Mutating an antibody Fv against a filamentous hemagglutinin family protein

The target is a filamentous hemagglutinin family outer membrane protein from Pseudomonadota, possibly one domain of it.

Target sequence: MLKRLGDGFYEQRLIREQVVALTGQRYLDGYSNDEEQFKALMDAGIAFGKQYNLTPGVALTAEQMALLTGDIVWLVNTTVTLPDGSTQTVQVPQVYARVKTR

Starting Fv, numbered sequentially along each chain: VH: EVQLVESGGGLVQPGGSLRLSCAASGFDVLINPIHWVRKAPGKGLEWVARILPLVPTTRYADSVKGRFTISADTSKNTAYLQMNSLRAEDTAVYYCSREDLDTDEPFDYWGQGTLVTVSS VL: DIQMTQSPSSLSASVGDRVTITCRASQDISNYLAWYQEKPGKAPKLLIYSASSLQSGVPSRFSGSRSGTDFTLTISSLQPEDFATYYCQQDYRAPLTFGQGTKVEIK

Folding the sequences together gives this model.
């Protein structure tokens, strides 16, 4: 069994990891620390999911991503394989960043 | 006990390919990033690549982008570095190391290193 | 890319000396700076993370500090096992970058 994704610090770092992968920077424009970024993106994801009646745990489709007006985090059910060969389903926070225009 | 063991180094011609392995124990590769860092003769440390399988995410240094691929097999708790189109400047000792996301510690454990030599 | 500039490139010191190594980042990196020790034939060893946090198992004679973009590793009383090469490294922004290293030699 995976370690509990914990007290929020690990989840903040998962989100930061994705932001760095997308942008090279720890924070998207408008955020200055892990907690601020985590809360804002999670809140935006909840609002987006409610607005479009999205199914919890299901990754966004290309059509749904096209509806984004801002960056969000969305929890996606992910099946993972552990070192002992067993599998688990865990909710992984996924960053969906809107492509910036000039 | 956390341990990382590299393997797969050796002598290869320019333009050749080699795959390095990083066998991990004492932690899950799935949830803690694995990095490759190299040290060329007479030079300092250079970061090469990073993988976090859970998401997943990968990142590469510009010097290897397009030529190297980092991957992982979580069922074997092992990360890999596939190195293609090798050049003389890729000659180095290659280390794998762990980043601990739980404590946000960079490179807290390192393997012993494996030597890659690229020469004609 | 963020460049990490270490000073000095090398130094000679005696057992018991206070040794100071500096590292300057080319832009703000907050406290996302680590220090490593490397000995010949051995993998690097993490000493300090987050600019000033001492890694478990590292002797208290090692300490780190930050002033803006200037970072310092201090060895309060150099021991025979401390003769090595030291690297700073930032993980604030990709790509991760190391300083060029500082070799500490016996005088």
């Amino acid at each position: 069994m995976l370690k509990r994704l914990g007290d929020g610090f690990y989840e903040q770092r998962l989100i930061r990891e994705q932001v760095v992968a997308l942008t090279g920077q720890r924070y998207l424009d408008g955020y200055s620390n892990d907690e601020e970024q985590f809360k804002a993106l999670m809140d935006a994801g909840i609002a987006f999911g409610k607005q479009y009646n999205l199914t919890p745990g299901v990754a966004l489709t290309a059509e749904q991503m096209a509806l984004l007006t801002g960056d969000i985090v969305w929890l996606v059910n992910t099946t993972v394989t552990l070192p002992d060969g067993s599998t688990q389903t865990v909710q992984v926070p996924q960053v969906y960043a809107r492509v910036k225009t000039r | 006990e956390v341990q990382l063991v590299e393997s797969g180094g050796g002598l290869v011609q320019p333009g050749g390919s080699l795959r390095l392995s990083c066998a991990a124990s004492g932690f899950d590769v799935l949830i803690n990033p694995i990095h490759w860092v190299r040290k060329a003769p007479g030079k300092g440390l250079e970061w090469v690549a990073r993988i976090l399988p859970l998401v997943p995410t990968t990142r590469y240094a510009d010097s290897v982008k397009g030529r190297f691929t980092i991957s992982a097999d979580t069922s074997k708790n092992t990360a890999y570095l596939q190195m293609n189109s090798l050049r003389a400047e890729d000659t180095a000792v290659y280390y794998c190391s762990r980043e601990d996301l739980d404590t946000d510690e960079p490179f807290d454990y390192w393997g012993q290193g494996t030597l890659v030599t690229v020469s004609s | 890319d963020i460049q990490m500039t270490q000073s000095p490139s090398s130094l000679s010191a005696s057992v018991g000396d206070r040794v100071t190594i500096t590292c300057r980042a080319s832009q703000d990196i907050s406290n996302y700076l680590a220090w490593y020790q490397e000995k010949p034939g051995k993998a690097p060893k993490l000493l300090i993370y987050s600019a000033s946090s001492l890694q478990s198992g590292v002797p208290s004679r090692f300490s780190g500090s930050r002033s803006g973009t200037d970072f310092t590793l201090t060895i309060s009383s150099l021991q025979p096992e401390d003769f090595a090469t030291y690297y700073c490294q930032q993980d604030y922004r990709a790509p991760l970058t190391f300083g060029q290293g500082t070799k500490v030699e016996i005088k």

None of these binders has been made or tested; all structures and binding effects are computed predictions.

1. Problem: Light Ala94, in CDR-L3, shares a backbone-to-backbone hydrogen bond with target Gly24. The claim is that light p.Ala94Ser is predicted to bind better than the starting design, the initial reference. Agree or disagree? Solution: Agree, it is predicted to bind better and becomes the reference. Serine keeps the same bond and adds no other, so the contacts do not explain the gain.

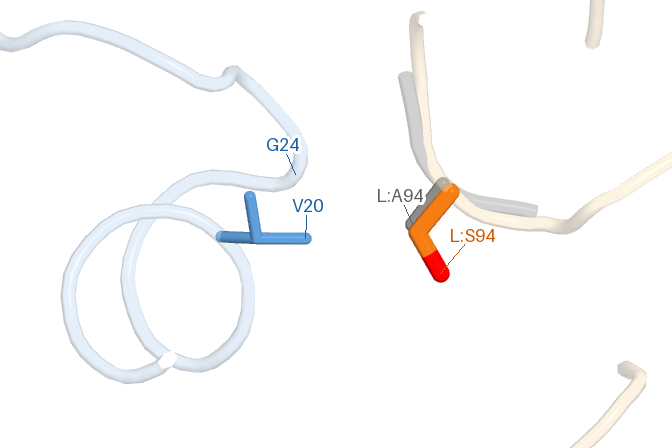
Light p.Ala94Ser is shown with target Val20 and Gly24, the old side chain in gray, the new in orange and the target in blue. In every panel, a dashed line is a polar contact in that particular model; a bond that most other predictions lack is treated as absent in the text.

2. Problem: Heavy Val55, in CDR-H2, rests against target Gln18, and its backbone hydrogen-bonds to Gln94. Heavy Leu101, in CDR-H3, does likewise with target Tyr10 and Arg13. Is heavy p.Val55Gln + p.Leu101Arg predicted to improve on the reference? Solution: No, it is a large predicted step backward and is dropped. No reliable pose emerges. Long polar side chains may suit these packing sites poorly, and arginine could repel target Arg13.

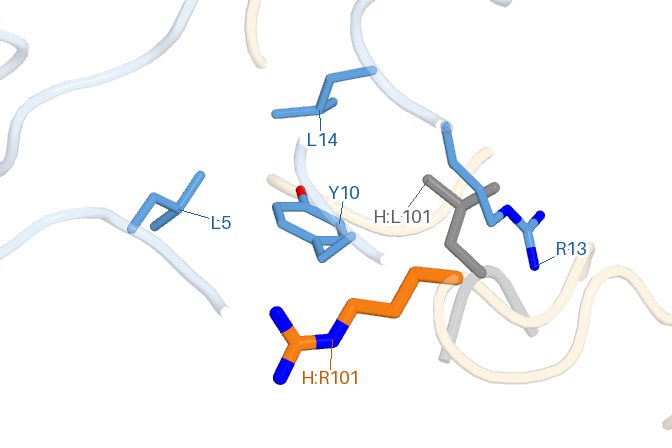
Heavy p.Leu101Arg is shown with target Leu5, Tyr10, Arg13 and Leu14.

3. Problem: The backbone of heavy Ile31, in CDR-H1, bonds to target Tyr10. Heavy Thr57, in CDR-H2, hydrogen-bonds to target Glu17 and touches Gln18 and Ala21, while heavy Val55 and Leu101 sit as before. Does heavy p.Ile31Leu + p.Val55Leu + p.Thr57Ile + p.Leu101Pro enhance binding? Solution: No, it reduces predicted binding, and the reference stays. Every new side chain touches the target, but heavy positions 55, 57 and 102 lose hydrogen bonds, and heavy Glu99 nears the like-charged target Glu17. The nonpolar packing probably cannot repay those costs.

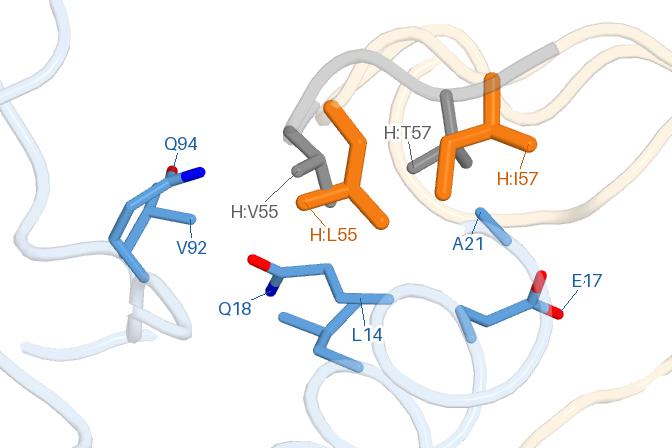
Heavy p.Val55Leu + p.Thr57Ile is shown with target Leu14, Glu17, Gln18, Ala21 and Gln94.

4. Problem: In CDR-H1, heavy Asp28 lies against target Pro83, and heavy Asn32 has no lasting contact. Would heavy p.Asp28Met + p.Asn32Asp count as affinity maturation? Solution: Yes, it matures predicted affinity and becomes the reference. Met28 still meets Pro83, Asp32 has no steady partner here, and heavy Asp104 no longer sits near target Asp34. Methionine plausibly suits the nonpolar proline ring better than a carboxylate does, though neither mutation is tried alone.

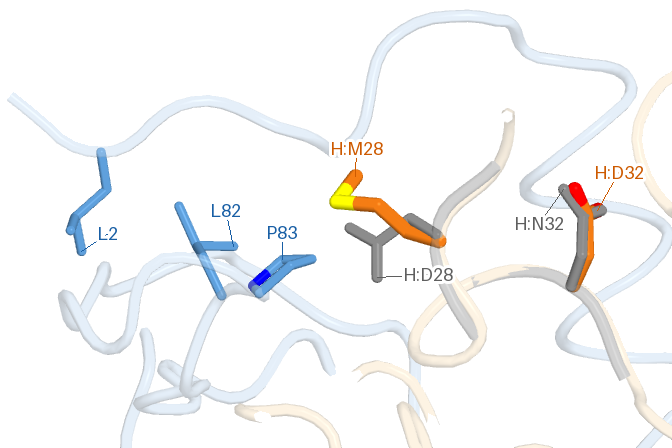
Heavy p.Asp28Met + p.Asn32Asp is shown with target Leu2, Leu82 and Pro83.

5. Problem: Heavy Asp102, in CDR-H3, bonds through its backbone to target Arg13 and lies near target Asp7. In the model, does heavy p.Asp102Glu tighten or loosen the complex? Solution: Neither; modelled binding is about the same, so the reference stays. Glutamate keeps the backbone bond and forms a salt bridge with target Arg4. Continued repulsion from Asp7 and the cost of ordering a longer side chain may limit the benefit.

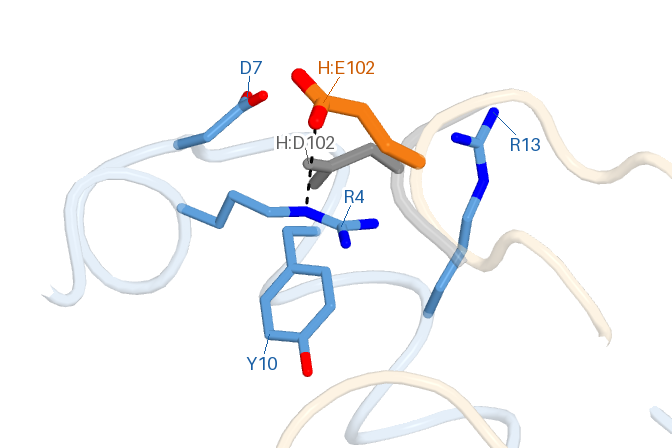
Heavy p.Asp102Glu is shown with target Arg4, Asp7, Tyr10 and Arg13.

6. Problem: In CDR-H2, heavy Leu54 nestles among target Leu5, Tyr10, Leu14 and Val92, while heavy Arg50 and Thr57 engage target Glu17. Heavy Ile31 bonds to Tyr10. Does heavy p.Ile31Leu + p.Arg50Lys + p.Leu54Trp + p.Thr57Lys send predicted binding up, down or flat? Solution: Sharply down, and the variant is discarded. Leu31 and Lys50 preserve their bonds, but Trp54 loses Tyr10 while reaching target Leu2, and both Lys57 and heavy Arg59 part from Glu17. Tryptophan may be too bulky for the hydrophobic patch, displacing the loop.

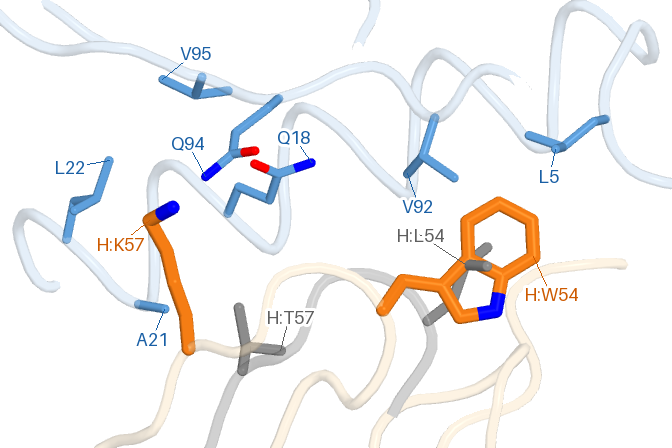
Heavy p.Leu54Trp + p.Thr57Lys is shown with target Leu5, Gln18, Ala21, Leu22 and Val92.

7. Problem: Heavy Leu30, in CDR-H1, touches target Val80, and heavy Leu52, in CDR-H2, touches target Glu17. The claim is that heavy p.Leu30Asn + p.Leu52Val binds better in the model. Agree or disagree? Solution: Disagree; it is predicted to bind worse and is not kept. Asn30 trades Val80 for a hydrogen bond to the backbone of target Thr81. Val52 still reaches Glu17, but heavy Leu54 loses target Leu14. Poorer hydrophobic packing at these sites is a likely cause.

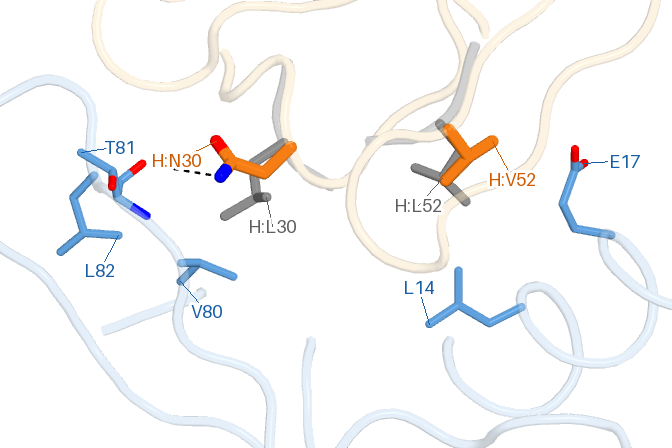
Heavy p.Leu30Asn + p.Leu52Val is shown with target Leu14, Glu17, Val80 and Thr81.

8. Problem: Heavy Met28 meets target Pro83 and light Ser94 bonds to target Gly24, whereas heavy Asp32 and Pro106 lack steady partners. Is heavy p.Met28Asp + p.Asp32Asn + p.Pro106Val + light p.Ser94Ala a predicted improvement? Solution: No, it is a large predicted step backward, and the reference holds. Asp28 still meets Pro83, but light Ala94 loses Gly24, and heavy Asp102 loses its bond to target Arg13. Undoing both earlier gains probably explains much of the drop, leaving the role of Val106 uncertain.

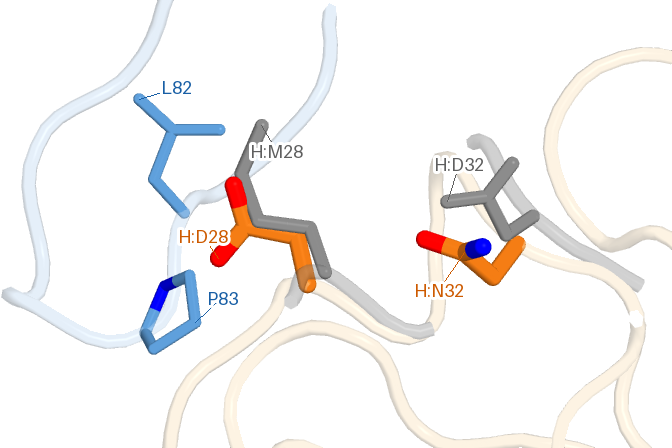
Heavy p.Met28Asp + p.Asp32Asn is shown with target Leu82 and Pro83.

9. Problem: Heavy Ile31 bonds to target Tyr10 through its backbone, while heavy Glu99, Pro106 and Phe107, in CDR-H3, make no persistent target contact. Does heavy p.Ile31Gly + p.Glu99Ala + p.Pro106Ile + p.Phe107Leu enhance binding? Solution: Yes, it enhances predicted binding and becomes the reference. Gly31 keeps the bond, which needs no side chain, and the other three still do not engage the target. Heavy Asp102 no longer lies near target Asp7, so CDR-H3 may settle with less repulsion. No single mutation can be credited.

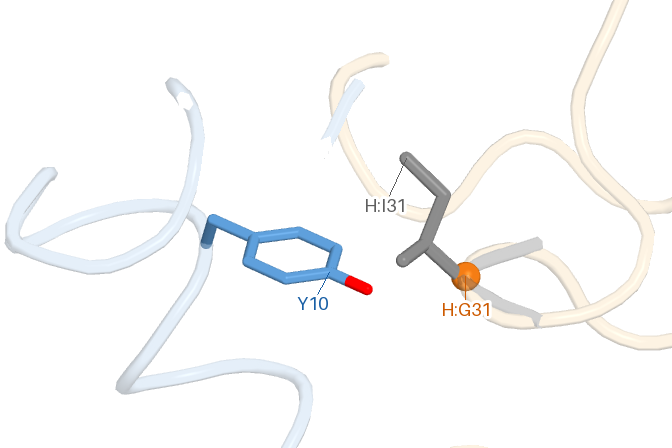
Heavy p.Ile31Gly is shown with target Tyr10.

10. Problem: Heavy Arg50 and Thr57 bond to target Glu17, heavy Asp104 forms salt bridges from CDR-H3 to target Arg16 and Arg26, and heavy Phe27 has no regular partner. Would heavy p.Phe27Met + p.Arg50Thr + p.Thr57Leu + p.Asp104Trp mature affinity? Solution: No, predicted affinity stays roughly flat, and the reference remains. Those polar bonds vanish, as does the salt bridge from heavy Arg59 to Glu17. Packing may compensate: Leu57 stays against the target helix, heavy Pro33 reaches Glu17, and heavy Leu52 and Val55 reach target Leu14.

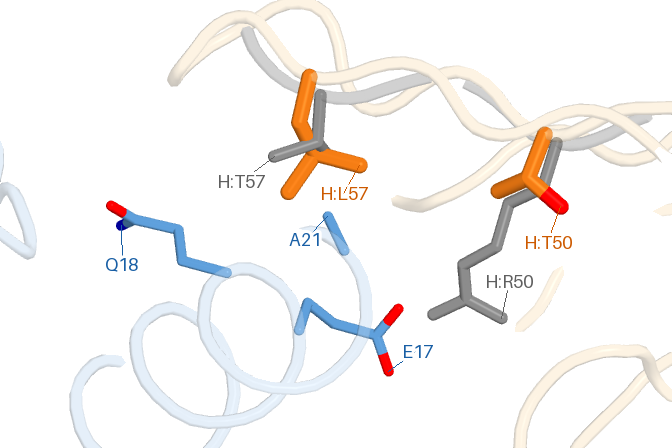
Heavy p.Arg50Thr + p.Thr57Leu is shown with target Glu17, Gln18 and Ala21.

11. Problem: Heavy Leu30 contacts target Val80, heavy Arg50 and Leu52 contact target Glu17, and heavy Val55 contacts target Gln18 and Gln94. Does heavy p.Leu30Ala + p.Arg50Leu + p.Leu52Pro + p.Val55His tighten or loosen the modelled complex? Solution: It loosens the modelled complex greatly and is set aside. The pose is too uncertain to assign contacts. Proline may distort CDR-H2, and histidine may not fit where valine sat.

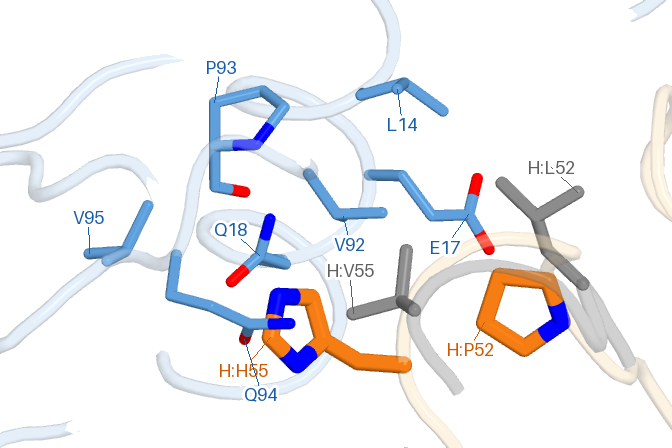
Heavy p.Leu52Pro + p.Val55His, laid onto the reference pose, is shown with target Leu14, Glu17, Gln18 and Gln94.

12. Problem: Heavy Leu30 touches target Val80, and heavy Asp104 pairs with target Arg16 and Arg26. In CDR-L3, light Asp91 holds Arg26 by a salt bridge and a backbone bond, and light Arg93 hydrogen-bonds to target Gln25. Is predicted binding up, down or flat with heavy p.Leu30Phe + p.Asp104Asn + light p.Asp91Gly + p.Arg93Leu? Solution: Far down, so the reference stays. Phe30 and Leu93 add packing and Asn104 hydrogen-bonds to Arg16, but CDR-L3 loses its bonds to target Gly24, Gln25 and Arg26. Nonpolar contact seems a poor substitute for that network.

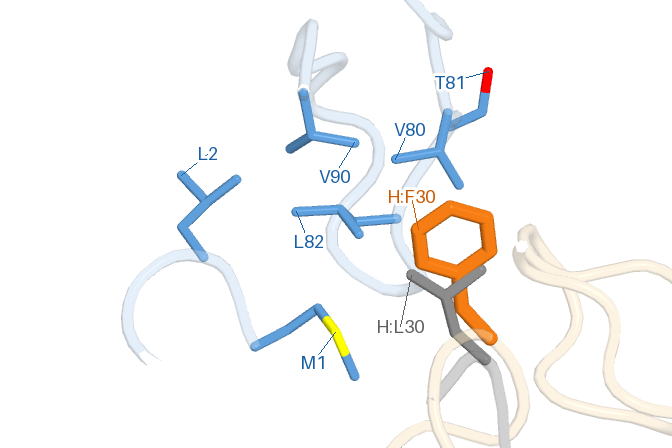
Heavy p.Leu30Phe is shown with target Leu2, Val80, Leu82 and Val90.

13. Problem: Heavy Asp104 bridges target Arg16 and Arg26. The claim is that heavy p.Asp104Ser is a better predicted binder than the reference. Agree or disagree? Solution: Disagree; it is about equal in the model and is not adopted. Serine makes no steady contact, but neighboring heavy Glu105 gains a salt bridge to target Arg13. Another acid in the loop can apparently make up the loss.

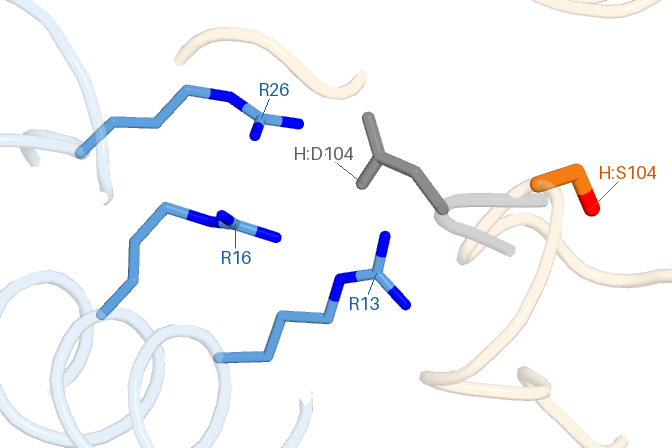
Heavy p.Asp104Ser is shown with target Arg13, Arg16 and Arg26.

14. Problem: Heavy Val55 presses against target Gln18, with its backbone bonded to target Gln94. Is heavy p.Val55Ser predicted to be an improvement? Solution: No, it is a major predicted setback, and valine stays. Serine only grazes the site, heavy Leu54 loses target Leu5, and heavy Thr57 and Asp32 lose their bonds to target Glu17 and Arg4, respectively. This lone mutation suggests that valine's branched, nonpolar side chain seats the surrounding loop.

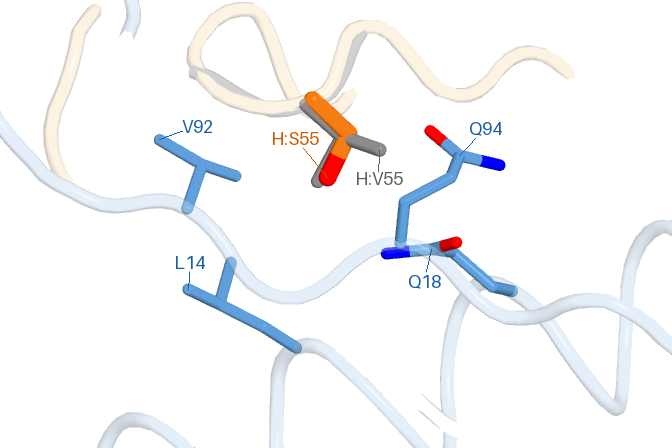
Heavy p.Val55Ser is shown with target Leu14, Gln18, Val92 and Gln94.

15. Problem: Heavy Gly26, in CDR-H1, has no stable target contact, and heavy Val55 meets target Gln18 and Gln94. Does heavy p.Gly26Arg + p.Val55Gln enhance binding? Solution: No, it greatly reduces predicted binding and is dropped. The model finds no dependable arrangement. Glutamine is the likelier cause, since every variant replacing Val55 has fared worse, although Arg26 may contribute from the heavy chain too.

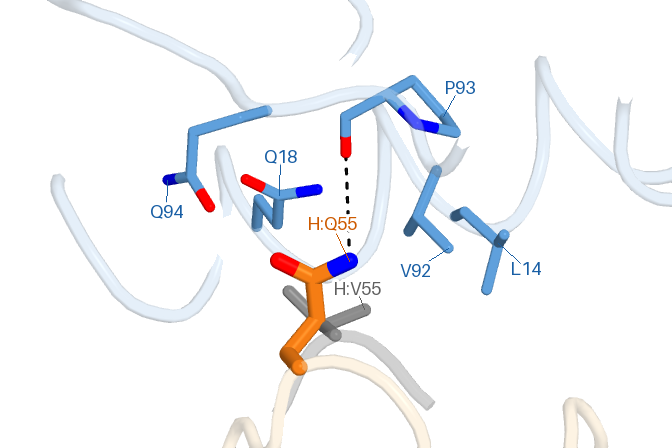
Heavy p.Val55Gln is shown with target Leu14, Gln18, Val92 and Gln94.

16. Problem: Heavy Leu54 sits among target Leu5, Tyr10, Leu14 and Val92. Heavy Asp102 now pairs with target Arg4, besides its backbone bond to Arg13. Would heavy p.Leu54Tyr + p.Asp102Asn mature affinity? Solution: No, it severely erodes predicted affinity, and the reference stands. No trustworthy pose is available. Tyrosine, like tryptophan, may overfill the leucine site, and neutral asparagine cannot keep the salt bridge.

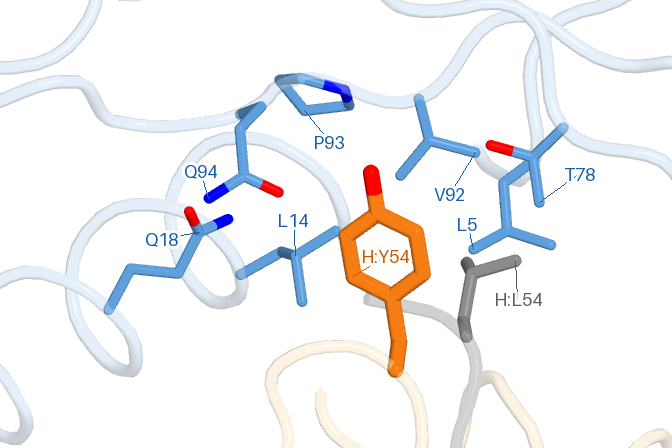
Heavy p.Leu54Tyr is shown with target Leu5, Leu14, Gln18 and Val92.

17. Problem: Light Tyr92, in CDR-L3, only brushes target Arg26. Does light p.Tyr92Ser tighten or loosen the modelled complex? Solution: Neither; modelled binding is essentially unchanged, and the reference is kept. Serine makes only glancing contact with target Gly24 and Arg26, so the aromatic ring probably contributes little.

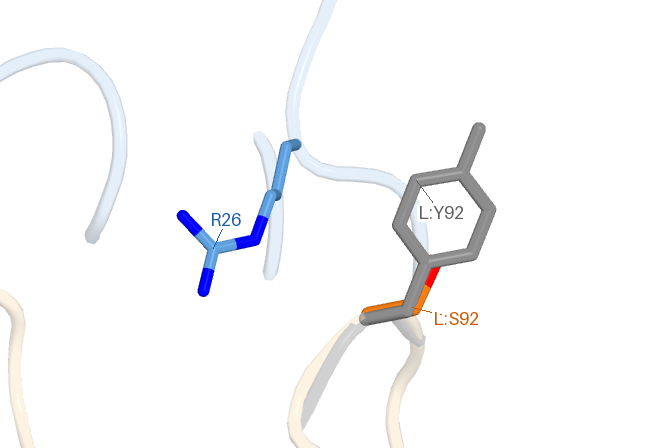
Light p.Tyr92Ser is shown with target Arg26.

The best design overall is variant 9, predicted to bind far better than the start. It carries heavy p.Asp28Met + p.Ile31Gly + p.Asn32Asp + p.Glu99Ala + p.Pro106Ile + p.Phe107Leu + light p.Ala94Ser.

Final sequence: VH: EVQLVESGGGLVQPGGSLRLSCAASGFMVLGDPIHWVRKAPGKGLEWVARILPLVPTTRYADSVKGRFTISADTSKNTAYLQMNSLRAEDTAVYYCSRADLDTDEILDYWGQGTLVTVSS VL: DIQMTQSPSSLSASVGDRVTITCRASQDISNYLAWYQEKPGKAPKLLIYSASSLQSGVPSRFSGSRSGTDFTLTISSLQPEDFATYYCQQDYRSPLTFGQGTKVEIK

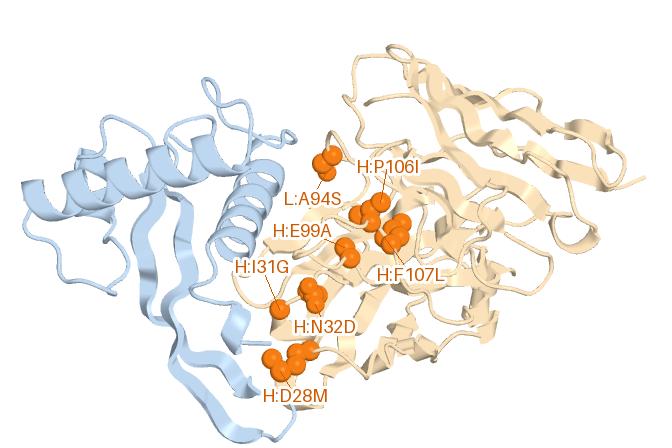
The final complex is shown with the target pale blue, the binder pale orange and side chains that differ from the start as orange spheres.

The predictions favor compact aliphatic side chains at the tip of CDR-H2: heavy Leu54 among target Leu5, Tyr10, Leu14 and Val92, and heavy Val55 against target Gln18. Nonpolar heavy Met28 and Leu30 extend the packing to target Pro83 and Val80.

Around that core, the favored design matches the target's charges. Heavy Arg50 and Arg59 meet target Glu17, heavy Asp32 and Asp102 meet target Arg4, and light Asp91 meets target Arg26, with light Arg93 and Ser94 hydrogen-bonding alongside. Heavy 104 and light 92 each tolerate serine, and added packing may stand in for the Glu17 salt bridges.

The predictions argue most clearly against replacing heavy Val55, especially with a polar residue. Combined mutations also caution against aromatics at heavy 54, small or polar residues at heavy 30, and stripping CDR-L3 of its polar bonds.